# Mutations in an antibody Fv against the head-to-tail stopper

Target, the head-to-tail stopper (possibly a single domain): MTASRYRKKPVEVDAEQWDGTAEGAASIIEWMLSHGVTARYRCANGLSCPGTVEGHTLSIETLEGTMQASPGDYVIRGVQGEFYPCKPDIFATTYDPL

Starting Fv, numbered sequentially along each chain: VH: QVQLQESGPGLVKPSETLSLTCTVSGFSVRNNFWHWVRQAPGKGLEWLGVILEEILTNYNTPFTSRLTISVDTSKNQFSLKLSSVTAADTAVYYCARSLLRVFDHWGQGTLVTVSS VL: EIVLTQSPDFQSVTPKEKVTITCRASQSVKNKLHWYQQKPDQSPKLLIKHVSESVSGIPSRFSGSGSGTDFTLTINSLEAEDAATYYCQQFNVFSSTFGQGTKLEIK

Computed backbone of the complex, before any changes:
Amino acid sequence: MTASRYRKKPVEVDAEQWDGTAEGAASIIEWMLSHGVTARYRCANGLSCPGTVEGHTLSIETLEGTMQASPGDYVIRGVQGEFYPCKPDIFATTYDPL
Amino acid sequence: QVQLQESGPGLVKPSETLSLTCTVSGFSVRNNFWHWVRQAPGKGLEWLGVILEEILTNYNTPFTSRLTISVDTSKNQFSLKLSSVTAADTAVYYCARSLLRVFDHWGQGTLVTVSS
Amino acid sequence: EIVLTQSPDFQSVTPKEKVTITCRASQSVKNKLHWYQQKPDQSPKLLIKHVSESVSGIPSRFSGSGSGTDFTLTINSLEAEDAATYYCQQFNVFSSTFGQGTKLEIK
């Protein structure tokens, strides 16, 4: 059984990095809502957390189920118009700014 | 189409809690930015706060200790509670939706009078 | 907190005149500045969005201009039905403020 090698075609996507704040989540959700979908923000403690975003999550419905973004993650709008989260180190190795 | 209707008591006694409900038609309350705005008689518009996705809220600074905005998805409604009211809280209260940073739909407004 | 200051607070106007209302923000609001008209006993009505963008159903005599911190609503040929109070509004993603209002009355 032998795998073959392929080269991925280049694509351009839109993305927004989430800083883990409620304001940052509202910005991403507004963007997603303009395309007819949404995400759900959660603060694990349910309280104001000045200067910290620990435990904050943003849940995104994807074609493969619900995925969660953490503070620092990117939310990407793919070529099919789908939204999904991406870890910042993976984003940095995969995409260049235009 | 989206329609918004405020409901609640028109008279509230001082020191009690003002409680209003906005019934949303034509859209899910889960999928939008929902606001409360008020207007004291003869005065300007005052933004009170927003709720998004049932739990994500932000309140205008003077109201952070007294204001709660919440959602009831089973009734497709969102609500306002303002505690410890005084005569200064007498106003017409509007519910509103925002889309792309503008208030594109407003309720008709309901007058709440705070009086003994 | 972003404060919006309108000028004038009140103006008595004659039909057919050009009317200018200004709105000054305490810090830059970029293009997130909008204008509303409110007639007595009515809900506010969106008039101009994003500084200068027209809104369906609004007469062409209404226009907006400005950038950054200084914005203007212009009514080019006032009609009697334009007697109302006008508000500017800024809306960042998660909070909003209104100007104090400008009341126009017909002489």

All structures and binding effects described here are inferred by computation, and none has been measured.

Design 1. Heavy p.Ile55Glu replaces a CDR-H2 isoleucine that rests against target Tyr41. Predicted binding is much stronger than for the starting Fv, and this design becomes the running best. Heavy Glu55 lies against target Arg42 and hydrogen-bonds to the backbone of target Cys43. A carboxylate probably suits the end of this strand because it can accept a hydrogen bond and complement the nearby positive charge, neither of which isoleucine can do.

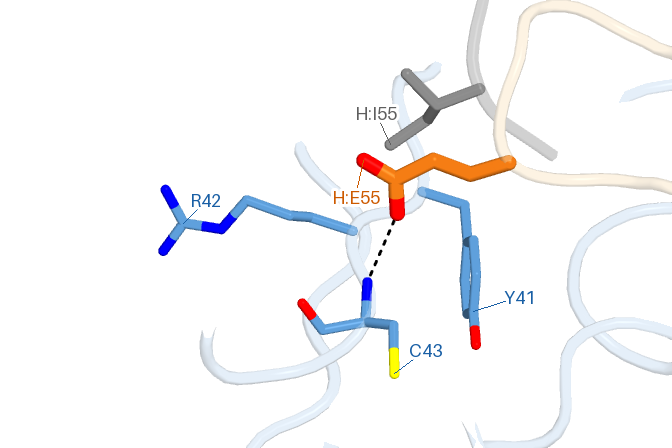
Heavy p.Ile55Glu, with the old side chain in gray, the new one in orange, and target Tyr41, Arg42 and Cys43 in blue. These views use one predicted model apiece and draw its polar contacts as dashes; only those that persist from model to model count as bonds in the text.

Design 2. Heavy p.Phe33Tyr in CDR-H1 is paired with heavy p.Leu100Asn in CDR-H3. The phenylalanine sits on Ala26 and Glu30 of the target helix, while the leucine only grazes that glutamate. The modelled interaction gets much weaker, and both mutations are dropped. No reliable bound arrangement emerges, so contacts cannot explain the result. Added polarity at two hydrophobic positions may be responsible.

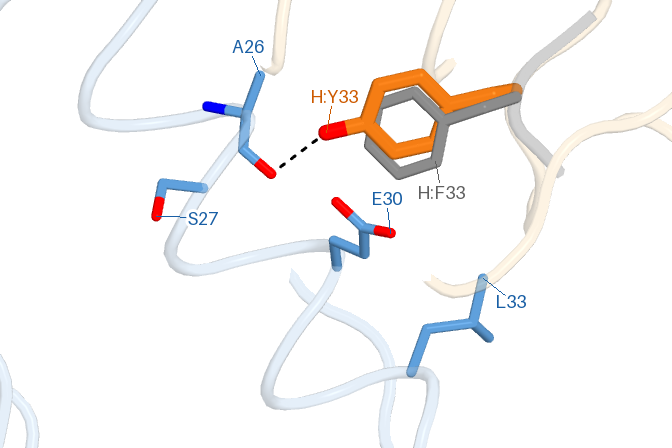
Heavy p.Phe33Tyr beside target Ala26, Ser27, Glu30 and Leu33.

Design 3. Heavy p.Asn31Gln lengthens a CDR-H1 residue that touches target Thr38, and heavy p.Glu55Gln neutralizes the side chain that meets target Arg42 and the Cys43 backbone. The pair is predicted to diminish binding sharply and is not kept. The Fv cannot be placed on the target with confidence. Lost charge complementarity and a poorer fit at heavy position 31 are both plausible causes.

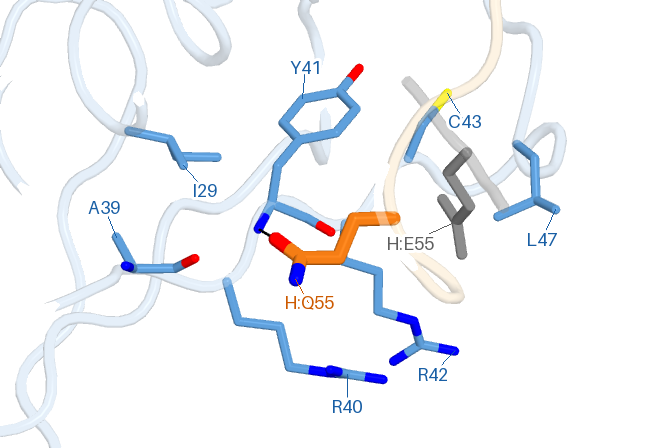
Heavy p.Glu55Gln with nearby target residues, including Arg40, Tyr41, Arg42 and Cys43.

Design 4. Heavy p.Asn31Asp and heavy p.Phe33Trp alter two CDR-H1 residues, the first touching target Thr38 and the second target Ala26 and Glu30. This design greatly underperforms the running best in silico and is set aside. Its binding geometry is uncertain, leaving no contacts to interpret. The new charge or the larger ring could be hard to accommodate.

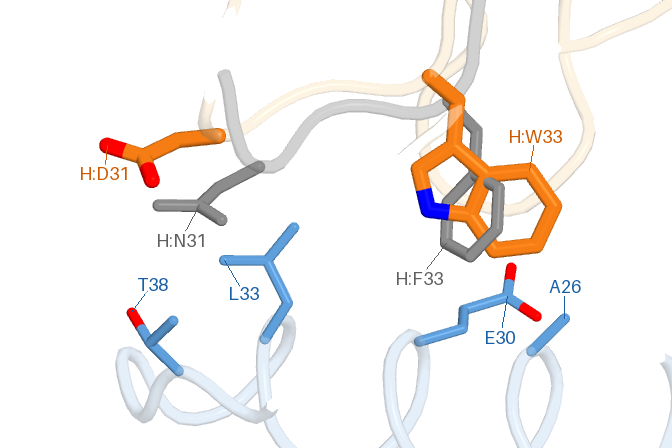
Heavy p.Phe33Trp and p.Asn31Asp with target Ala26, Glu30, Leu33 and Thr38.

Design 5. Heavy p.Arg30Glu in CDR-H1 and heavy p.Glu53Gln in CDR-H2 change residues that have no persistent target contact in the running best. Together they are expected to enhance affinity, and both join heavy Glu55 in the new running best. Heavy Gln53 hydrogen-bonds to the backbone of target Ala39 and Tyr41 and lies along Arg40, while light Val93 gains contact with target Ser27. Heavy Glu30 finds no steady partner. An amide, being both donor and acceptor, probably matches the exposed backbone well. The charge reversal may also help, since heavy Arg30 is near target Arg40 in the starting Fv, but the two effects cannot be separated.

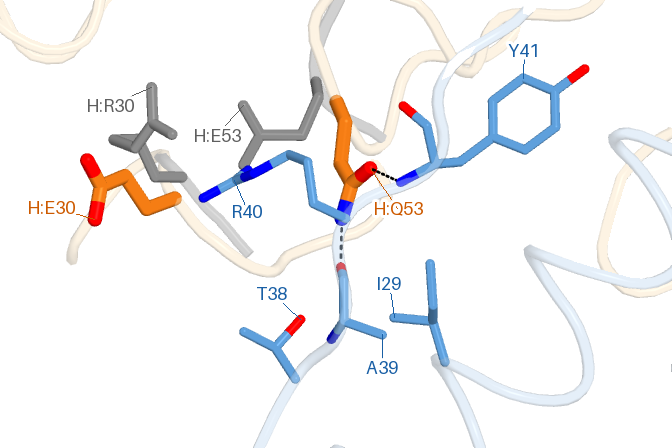
Heavy p.Glu53Gln and p.Arg30Glu with target Ile29, Thr38, Ala39, Arg40 and Tyr41.

Design 6. Heavy p.Asn31Asp is combined with light p.Phe94Leu in CDR-L3. The asparagine now touches target Leu33 and Thr38, hydrogen-bonding to the latter, and the phenylalanine covers target Ala22, Glu23 and Ala26. Predicted binding is far weaker, so the running best stands. Heavy Asp31 merely brushes target Leu33, and light Leu94 misses target Ala22. Also lost are the bond from heavy Gln53 to target Tyr41 and the contacts of heavy Glu55 with target Gly46 and light Val93 with target Glu30. Aspartate's lack of a side-chain hydrogen-bond donor may matter, although the smaller light-chain residue could contribute.

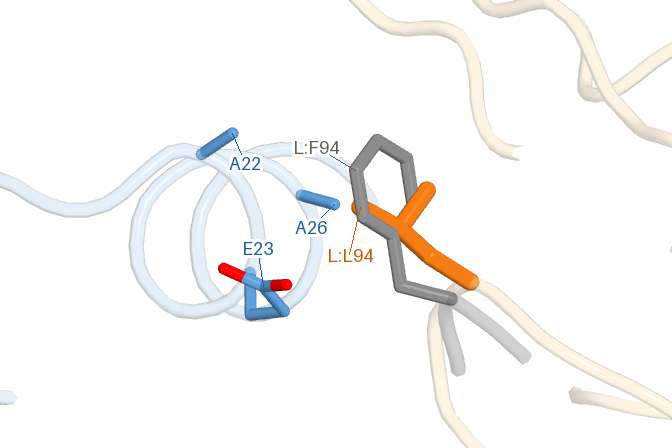
Light p.Phe94Leu next to target Ala22, Glu23 and Ala26.

Design 7. Heavy p.Phe33Tyr and light p.Val93Ile, in CDR-L3, enlarge two residues that both contact target Ala26 and Glu30, with the valine also reaching Ser27. The modelled interaction gets weaker, and neither mutation is retained. Heavy Tyr33 hydrogen-bonds to the target Ala26 backbone in place of the earlier packing, light Ile93 loses target Ser27, and heavy Asn31 loses its bond to target Thr38. One new hydrogen bond apparently does not offset a disturbed fit along the helix.

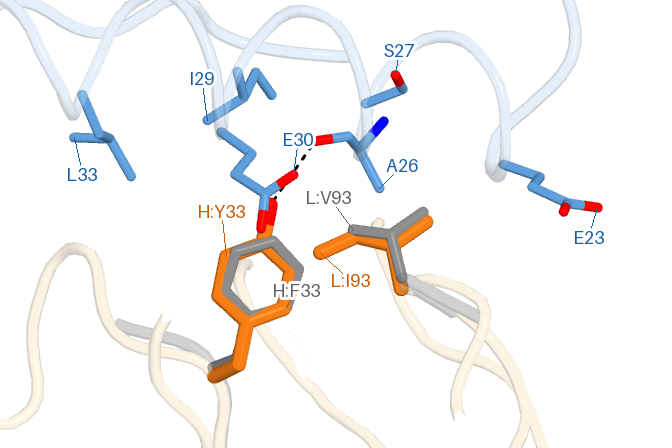
Light p.Val93Ile and heavy p.Phe33Tyr with target residues including Ala26, Ser27 and Glu30.

Design 8. Heavy p.Leu56Ile changes a CDR-H2 residue lying against target Ala22 and Tyr41, and light p.Phe94Leu removes the ring over target Ala22, Glu23 and Ala26. The combination is expected to reduce affinity and is discarded. Heavy Ile56 keeps both partners, but light Leu94 loses target Ala22. Heavy Leu100 picks up target Ser34, whereas heavy Asn31 stops packing against target Thr38, light Val93 leaves target Glu30, and a salt bridge from heavy Glu55 to target Arg42 breaks. These scattered changes suggest that the new shapes shift how the Fv sits.

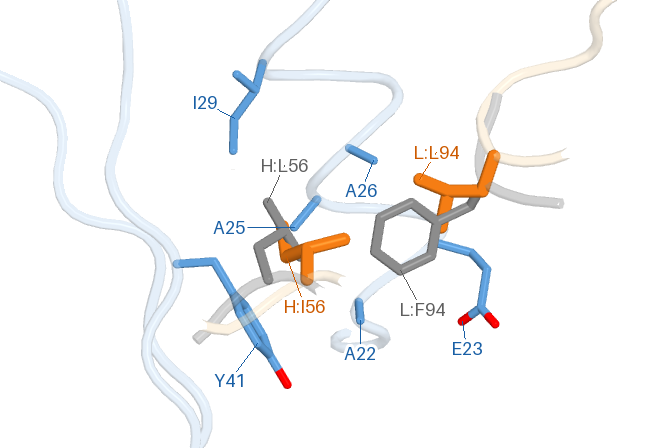
Heavy p.Leu56Ile and light p.Phe94Leu with target residues including Ala22, Glu23, Ala26 and Tyr41.

Design 9. Heavy p.Glu54Tyr replaces a CDR-H2 residue in marginal contact with target Leu47, and heavy p.Arg101Asn replaces the CDR-H3 arginine that lies against target Glu30 and forms a salt bridge with it. In silico, the design underperforms by a wide margin, leaving the running best unchanged. Heavy Tyr54 meets target Arg40, but heavy Asn101 scarcely reaches target Glu30. Heavy Phe33 and Leu100 gain helix contacts while heavy Asn31 and Glu55 lose some of theirs. The missing salt bridge is a likely cause, though the tyrosine's effect is not isolated.

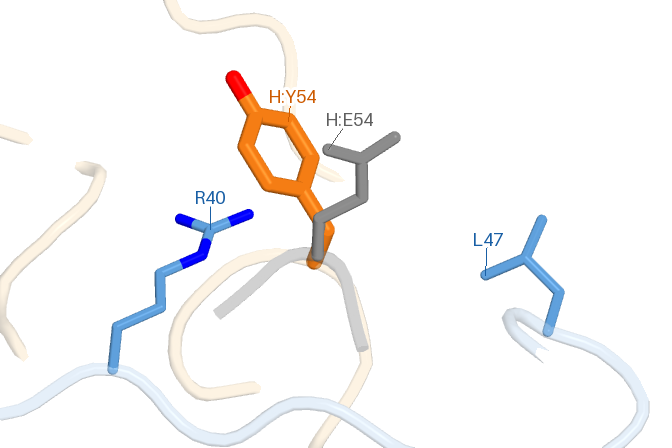
Heavy p.Glu54Tyr with target Arg40 and Leu47.

Design 10. Heavy p.Leu56Ile is made alone, at the leucine touching target Ala22 and Tyr41. It is predicted to diminish binding greatly and is not carried forward. The isoleucine keeps both partners, yet packing is lost between heavy Asn31 and target Thr38, light Val93 and target Glu30, and light Phe94 and target Ala22. Branching closer to the backbone may displace neighbouring loops. The penalty is larger than in design 8, so light p.Phe94Leu cannot be assumed to be harmful in itself.

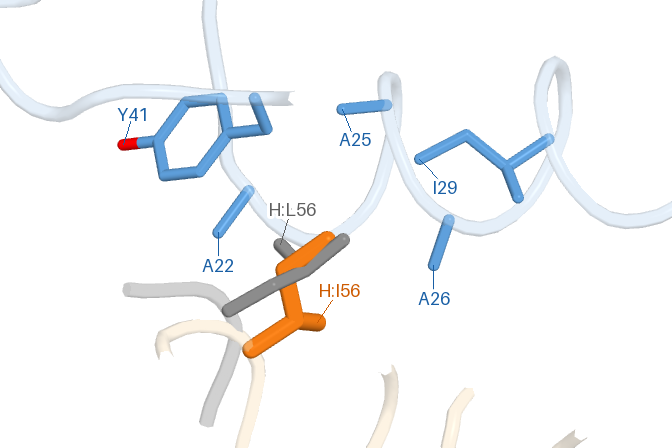
Heavy p.Leu56Ile with target Ala22, Ala25, Ala26, Ile29 and Tyr41.

Design 11. Light p.Lys32Asn in CDR-L1 and light p.Val51Ile in CDR-L2 affect residues with no lasting target contact. The design outperforms the running best in silico and takes its place. Neither new residue steadily touches the target, so contacts do not explain the gain. An indirect effect on loop shape or overall charge is possible, from either mutation or both.

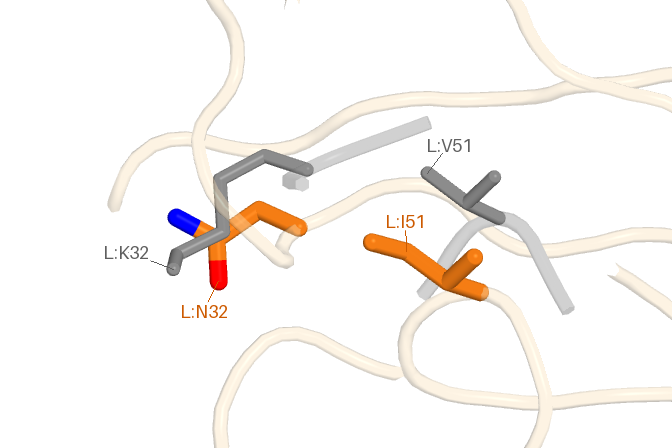
Light p.Lys32Asn and p.Val51Ile, with no target residue near enough to be drawn.

Design 12. Heavy p.Asn31Leu removes the amide that contacts target Leu33 and hydrogen-bonds to target Thr38. Predicted binding is weaker, and the asparagine stays. Heavy Leu31 only skims those two residues, heavy Gln53 trades its bond to the target Tyr41 backbone for one to Thr38, and light Phe94 loses target Ala26. Leucine is similar in size but nonpolar, which suggests that the hydrogen bond helps seat this loop.

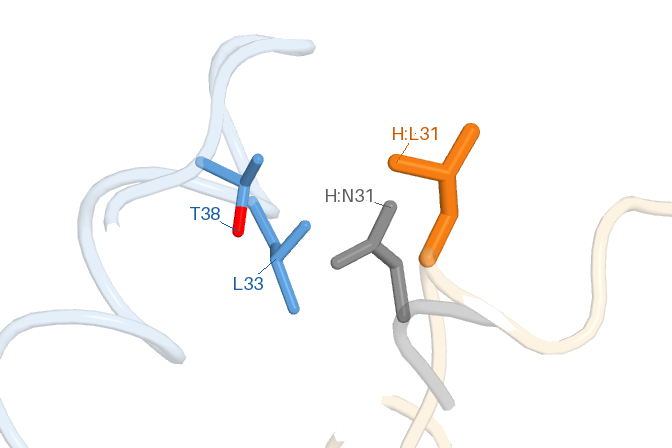
Heavy p.Asn31Leu beside target Leu33 and Thr38.

Design 13. Heavy p.Arg101Lys exchanges the arginine that both packs and pairs with target Glu30 for another cation. The mutation is expected to reduce affinity and is dropped. Heavy Lys101 preserves the salt bridge but not the packing. Charge alone therefore seems insufficient, and the broad, flat guanidinium group probably supplies useful surface.

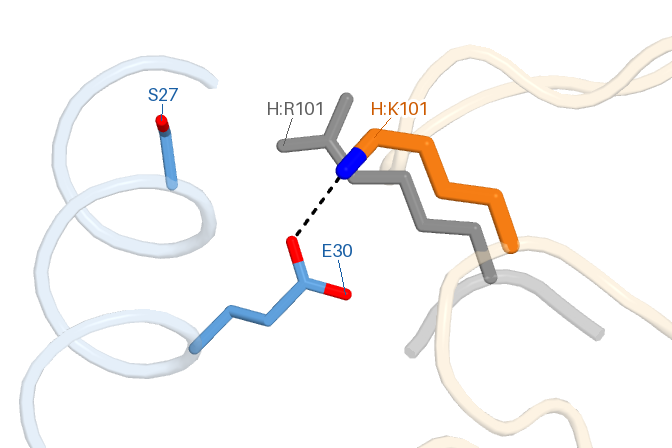
Heavy p.Arg101Lys with target Ser27 and Glu30.

Design 14. Heavy p.Leu56Ile and light p.Phe94Leu recur, now on the running best from design 11. The original leucine contacts target Ala22 and Tyr41, and the phenylalanine target Ala22, Glu23 and Ala26. The modelled interaction again gets weaker, and the pair is discarded. Heavy Ile56 holds its partners, light Leu94 loses target Ala22, and heavy Asn31 loses its contacts with target Leu33 and Thr38. A new salt bridge from heavy Glu30 to target Arg40 appears unable to compensate.

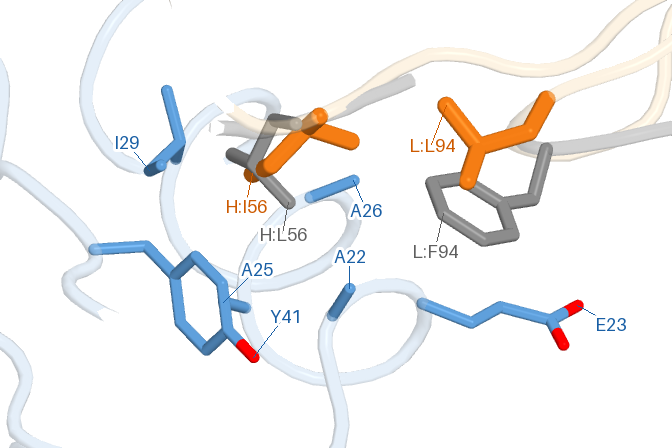
Heavy p.Leu56Ile and light p.Phe94Leu near target Ala22, Glu23, Ala25, Ala26, Ile29 and Tyr41.

Design 15. Heavy p.Leu56Val shortens the residue touching target Ala22 and Tyr41, while heavy p.Arg101Leu removes the charge paired with target Glu30. Predicted binding is much weaker, and neither mutation is kept. Heavy Val56 reaches only target Tyr41, and heavy Leu101 touches target Glu30 without a salt bridge. As in design 9, heavy Phe33 and Leu100 gain helix contacts while heavy Asn31 and Glu55 lose contacts. Shorter reach, lost charge or both could account for the result.

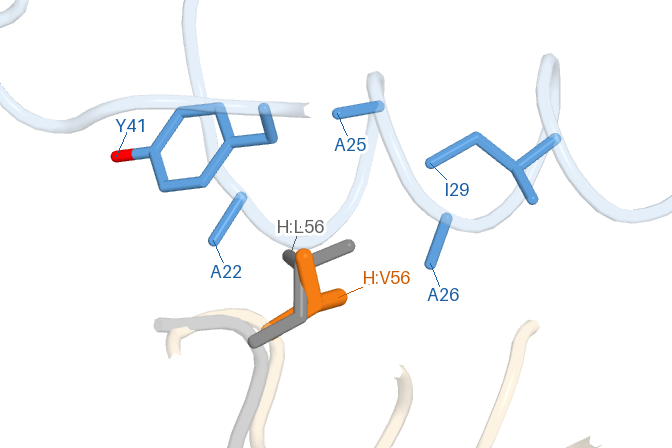
Heavy p.Leu56Val with target Ala22, Ala25, Ala26, Ile29 and Tyr41.

The best overall is design 11, whose predicted binding is much stronger than that of the starting Fv and whose interface is modelled with confidence. It carries heavy p.Arg30Glu, p.Glu53Gln and p.Ile55Glu, together with light p.Lys32Asn and p.Val51Ile.

Final Fv: VH: QVQLQESGPGLVKPSETLSLTCTVSGFSVENNFWHWVRQAPGKGLEWLGVILQEELTNYNTPFTSRLTISVDTSKNQFSLKLSSVTAADTAVYYCARSLLRVFDHWGQGTLVTVSS VL: EIVLTQSPDFQSVTPKEKVTITCRASQSVKNNLHWYQQKPDQSPKLLIKHISESVSGIPSRFSGSGSGTDFTLTINSLEAEDAATYYCQQFNVFSSTFGQGTKLEIK

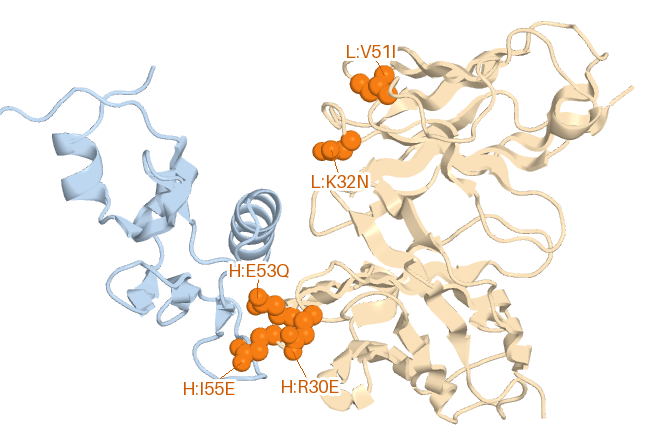
The final complex, with the target in pale blue, the Fv in pale orange and the side chains that differ from the start as orange spheres.

Along the target segment from Thr38 to Cys43, the predictions favor polar side chains: a short neutral amide at heavy 31 for target Thr38, glutamine at heavy 53 for the Ala39 and Tyr41 backbone, and glutamate at heavy 55 for Arg42 and the Cys43 backbone. On the target helix, they favor close hydrophobic packing by heavy Phe33, Leu52 and Leu56 and light Val93 and Phe94, with heavy Arg101 paired to target Glu30. Heavy Glu30 and light Asn32 and Ile51 belong to favored pairs but make no steady target contact.

The clearest substitutions to avoid, each predicted to weaken binding on its own, are isoleucine at heavy 56, leucine at heavy 31 and lysine at heavy 101. Larger aromatics at heavy 33, aspartate or glutamine at heavy 31, valine at heavy 56 and uncharged residues at heavy 101 also appear disfavored, although that evidence comes only from paired mutations.